The target was a C1q domain-containing protein from Dreissena polymorpha.

Target sequence: MKLQYRFYVTGHLVAFNAHGFYELSNNVNAFPTVIINEGNAYNPSTGHFTAPVNGIYYFTAQICCYLGYAVYFNLEKGSANMSVRARLTATLQLEHTYQSCTSASCSVKLTRNEHVWVLFESQYNTSLIFENCQNALILFTGTLIQEL

Starting minibinder sequence: SYEEWRLRRFRRTLRALRESLERFLRDEEVWRDEEKVRRLGDSIRDIRNGGNIRDKYRRFRGDPEVRRLMREFNEIADEAERRVERELRRFRR

All structures and binding effects described here, however plausible, were computed rather than measured.

The first mutant carried Ile47Leu in the binder's helix 3, where isoleucine packed against the target's Tyr66 and Gln99. It ranked worse than the starting design, which remained the baseline. Leucine kept Tyr66 but lost Gln99, although the binder's Leu40 gained contact with target Thr97. Side-chain shape probably mattered, since the two residues are equally large.

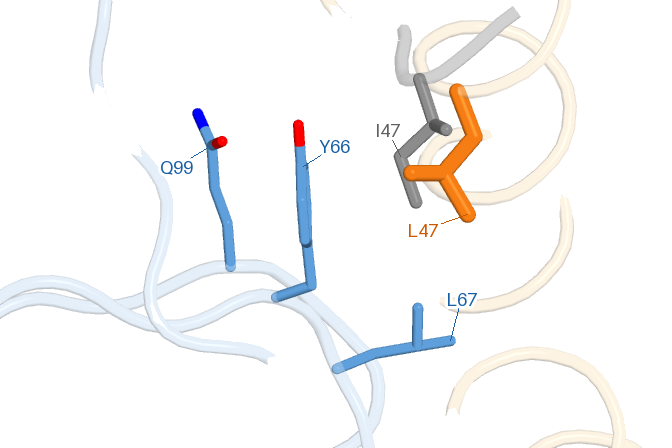
Ile47Leu beside target Tyr66, Leu67 and Gln99, with the old side chain gray, the new one orange and target residues blue. These views use one predicted model apiece and draw its polar contacts as dashes; the description keeps to bonds found in a majority of the models.

Asp46Leu replaced a neighbouring residue that hydrogen-bonded to the target's Tyr98. Predicted affinity fell. Leucine only grazed target Gln99, and nearby binder contacts rearranged, with Arg39 settling against Tyr98 as Asp42 left it. The leucine apparently offered too little packing to repay the lost hydrogen bond.

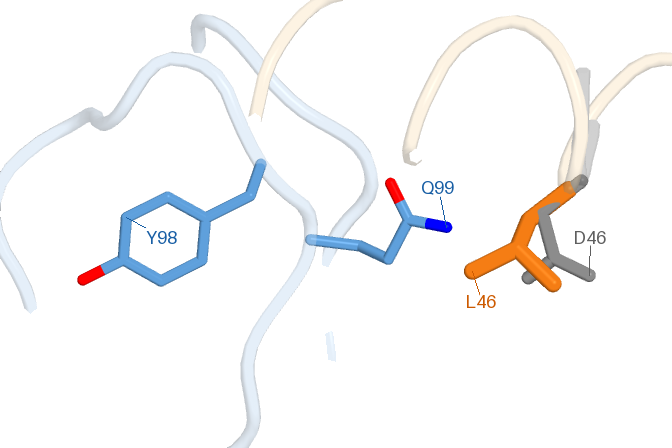
Asp46Leu with target Tyr98 and Gln99.

Ser43Tyr changed a small helix 3 residue that rested against the target's Tyr98 and hydrogen-bonded to its Gln99. The mutant ranked far worse, and no reliable bound arrangement emerged. There may have been no room for an aromatic ring so close to the target.

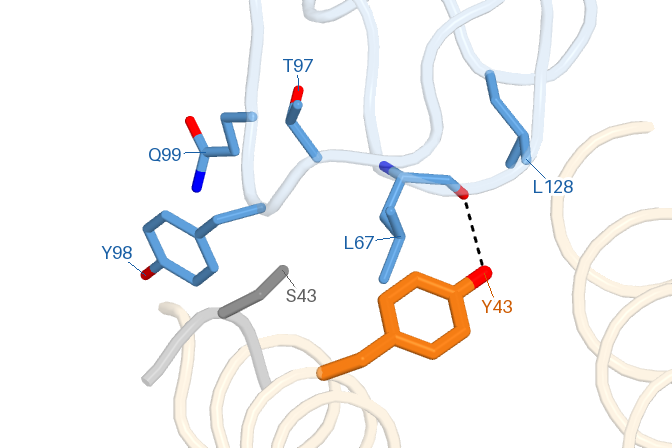
Ser43Tyr near target Thr97, Tyr98 and Gln99.

Leu21Glu and Ile47Asn were made together. Leu21, in helix 1, only brushed the target's Leu67, while Ile47 lay against its Tyr66 and Gln99. The modelled interaction got much weaker, and the binder could not be placed with confidence. Both edits made hydrophobic positions polar, but their effects could not be separated here.

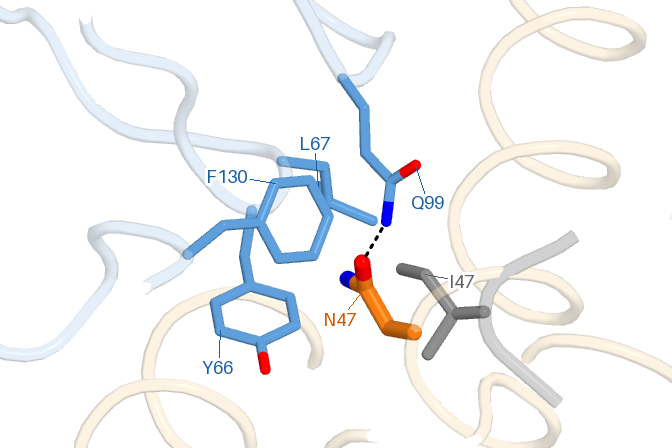
Ile47Asn among target Tyr66, Leu67, Gln99 and Phe130.

Another mutant combined Ser20Val in helix 1 with Asn52Asp in helix 4. The serine hydrogen-bonded to the backbone of target Leu67, and the asparagine to target Tyr66. This pair ranked better and became the baseline. Valine nestled against the target's Leu67, Gly68, Tyr69 and Leu128, and aspartate preserved the Tyr66 bond, though binder Thr13 slipped off that ring. Added hydrophobic packing was a plausible cause, but neither edit was tested alone.

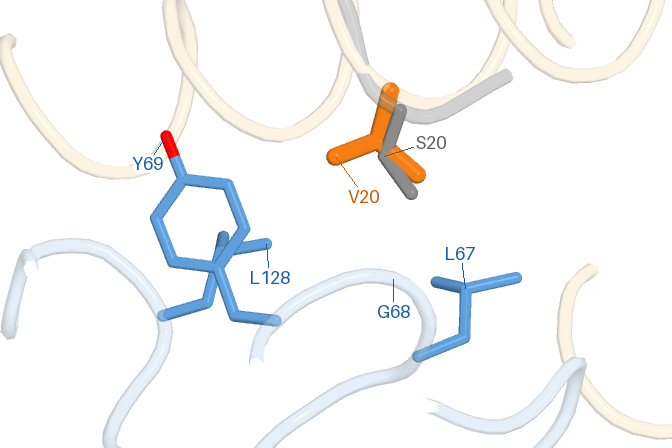
Ser20Val with target Leu67, Gly68, Tyr69 and Leu128.

Arg39Glu reversed the charge of a helix 3 residue that barely reached the target's Thr97 and Tyr98. Predicted affinity rose, and the edit joined the baseline. Glutamate hydrogen-bonded to Thr97 and packed against both residues. A shorter side chain able to accept a hydrogen bond seemed to suit this loop better than arginine.

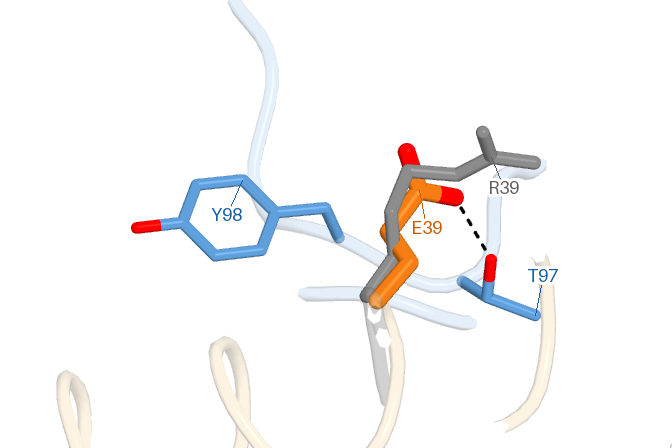
Arg39Glu with target Thr97 and Tyr98.

Asp46Ile again replaced the binder's hydrogen-bond partner for target Tyr98. This mutant was predicted to bind much more weakly. Isoleucine packed against Tyr98 and Gln99, but the binder's Ser43 lost a backbone hydrogen bond with Gln99, and Ile47 lost its packing there too. Branching close to the backbone may have unsettled these neighbours.

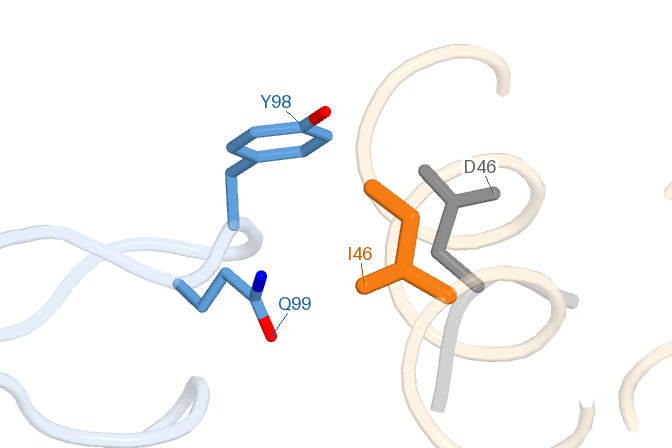
Asp46Ile with target Tyr98 and Gln99.

Val20Ala trimmed the side chain lying against the target's Leu67, Gly68 and Tyr69. The modelled interaction got weaker. Alanine made only glancing contacts, and new packing of binder Leu21 and Ile47 against Leu67 did not compensate. This suggested that valine's extra bulk filled useful space.

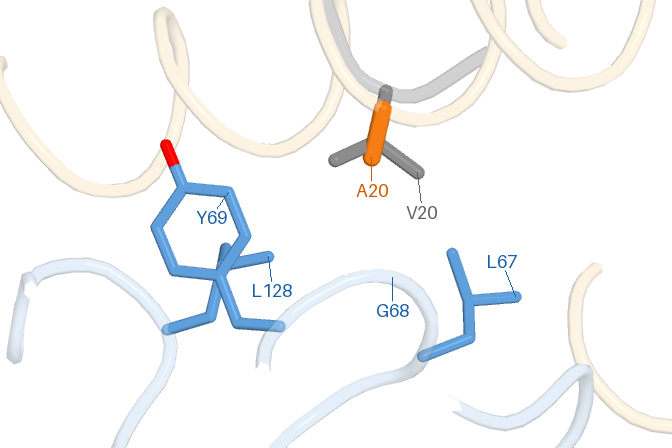
Val20Ala with target Leu67, Gly68, Tyr69 and Leu128.

Ala16Leu and Leu40Phe enlarged two binder residues. Ala16 sat against the target's Tyr69 and Leu128, while Leu40 lightly touched its Leu67 and Thr97. The combination ranked worse. Phe40 packed against Leu67, but Leu16 kept only Leu128. The binder's Glu39 also lost its packing on Thr97, and Ser43 its backbone bond with Gln99. Either larger residue could have nudged the helices out of position.

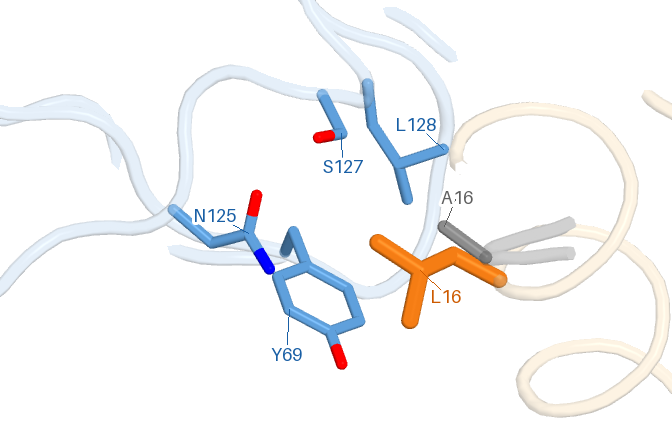
Ala16Leu near target Tyr69, Ser127 and Leu128.

Arg23Ser shortened a helix 1 residue that hydrogen-bonded to the backbone of target Gly68 and formed a salt bridge with target Glu95. Predicted affinity dropped. Serine held no lasting contact, although binder Glu19 picked up a hydrogen bond to target Tyr69. Arginine's reach and positive charge were probably both useful.

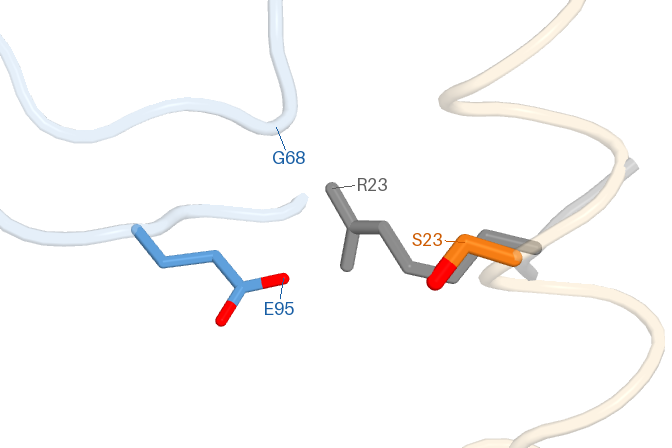
Arg23Ser with target Gly68 and Glu95.

Arg9Gln altered another helix 1 arginine, which packed against the target's Phe21, formed a salt bridge with its Glu23 and hydrogen-bonded to the backbone and side chain of its Thr126. The mutant was predicted to bind more tightly and became the baseline. Glutamine retained Phe21 and the backbone bond, while binder Tyr2 gained contact with target Pro32. The contacts did not clearly explain the gain, though an exposed salt bridge can be worth little in water.

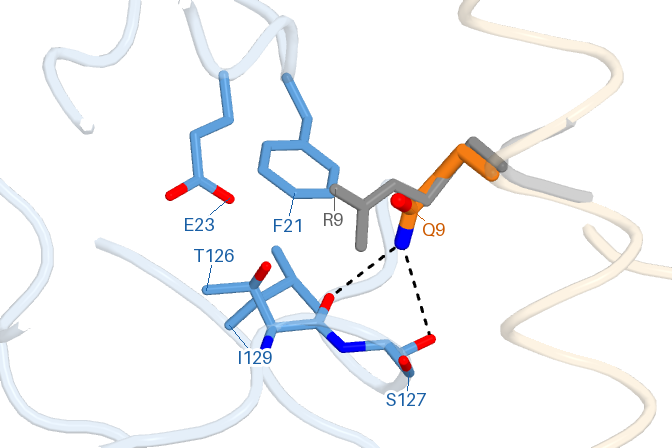
Arg9Gln with target Phe21, Glu23 and Thr126.

Ser1Pro was paired with Asp46Phe. The binder's terminal serine skimmed target Tyr22, while the aspartate packed against and hydrogen-bonded to target Tyr98. The ranking was essentially unchanged, and the baseline stayed. Proline also skimmed Tyr22. Phenylalanine traded Tyr98 for the target's Tyr66, Gln99 and Phe130, while binder Thr13 lost Tyr66 and Ile47 lost Gln99. Aromatic packing may have offset the losses in a way leucine and isoleucine could not, though proline's share was unknown.

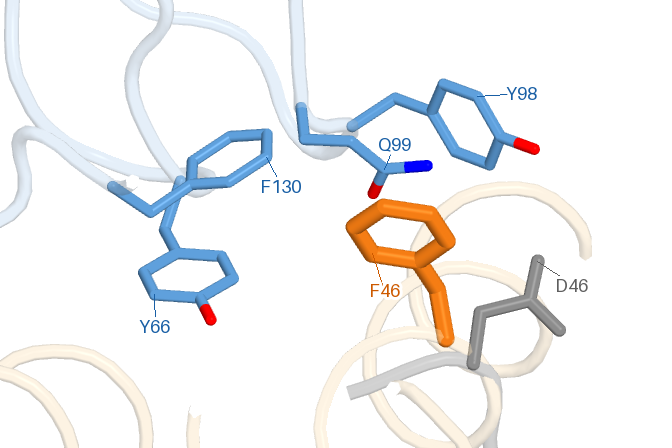
Asp46Phe among target Tyr66, Tyr98, Gln99 and Phe130.

Ile47Asn was then made alone, replacing the isoleucine against the target's Tyr66 and Gln99. Predicted affinity fell sharply. Like leucine, asparagine kept only Tyr66, and it probably paid a further price for placing a polar amide in a hydrophobic site. This edit could have accounted for much of the earlier decline alongside Leu21Glu.

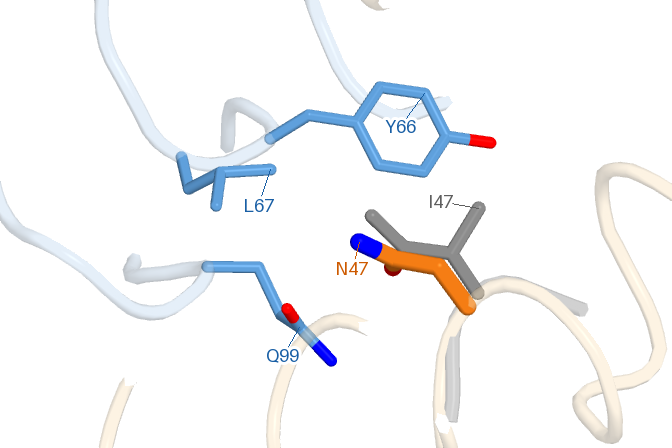
Ile47Asn with target Tyr66, Leu67 and Gln99.

Trp5Lys and Leu17Ala both lay in helix 1. The tryptophan covered the target's Phe21, Tyr22 and Glu23 and hydrogen-bonded to the Glu23 backbone, while the leucine packed against target Tyr66 and Leu128. The mutant ranked far worse. Lysine kept Tyr22 and the backbone bond, but alanine scarcely reached Leu128. Binder Arg6 found new partners, including target Glu131, while binder Tyr2, Gln9 and Thr13 each lost contacts. Removing hydrophobic surface was the likely cost, with neither edit's share established.

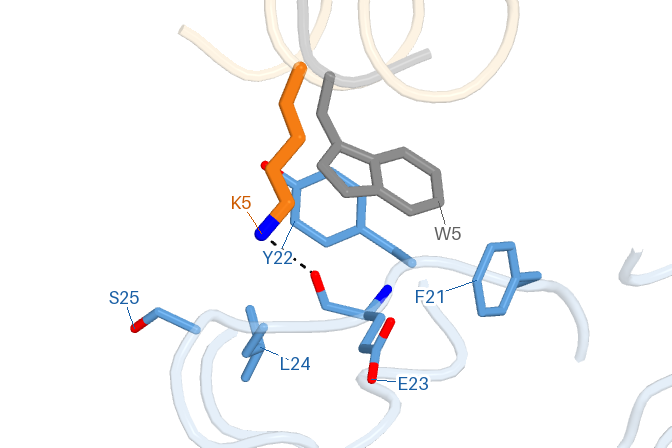
Trp5Lys with target Phe21, Tyr22 and Glu23.

Ser1Tyr and Trp5Ile changed the serine that brushed target Tyr22 and the tryptophan spanning target Phe21 to Glu23. The modelled interaction became far weaker. Neither new residue stayed in contact, binder Tyr2 lost target Pro32, and Gln9 lost target Phe21 and Thr126. The broad indole ring probably anchored this end of the helix, although Trp5 was never edited alone.

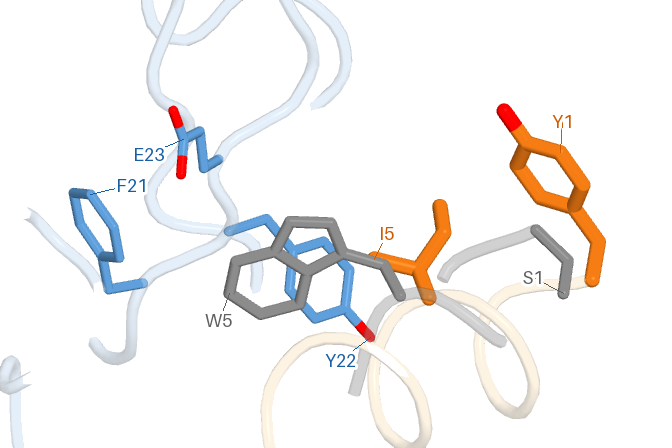
Trp5Ile and Ser1Tyr near target Phe21, Tyr22 and Glu23.

The best design carried Arg9Gln, Ser20Val, Arg39Glu and Asn52Asp. It ranked far better than the start, and its interface was predicted with confidence.

Final sequence: SYEEWRLRQFRRTLRALREVLERFLRDEEVWRDEEKVRELGDSIRDIRNGGDIRDKYRRFRGDPEVRRLMREFNEIADEAERRVERELRRFRR

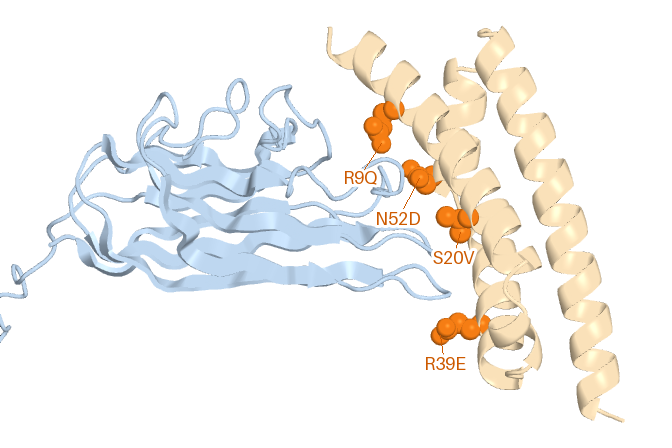
The final complex, with the target pale blue, the binder pale orange and side chains that differ from the start as orange spheres.

The predictions favored a binder that laid hydrophobic side chains of the right shape against the target's Tyr66 to Tyr69 loop and Leu128. Valine at binder position 20 and isoleucine at 47 had the clearest support, with Ala16, Leu17, Phe24 and Ile53 completing the patch and Asp52 bonding to Tyr66. Trp5 and a neutral Gln9 suited the target surface around Phe21.

Among the binder's polar residues, the predictions favored a long, positive Arg23 facing target Glu95, and Glu39, a small Ser43 and Asp46 along target Thr97 to Gln99. Phenylalanine appeared tolerable at 46, unlike leucine or isoleucine. The models argued against a bulky ring at 43, leucine or asparagine at 47, and shrinking 20 or 23. With less certainty, because those edits came in pairs, they also disfavored replacing Trp5, trimming Leu17 or enlarging 16 and 40 together.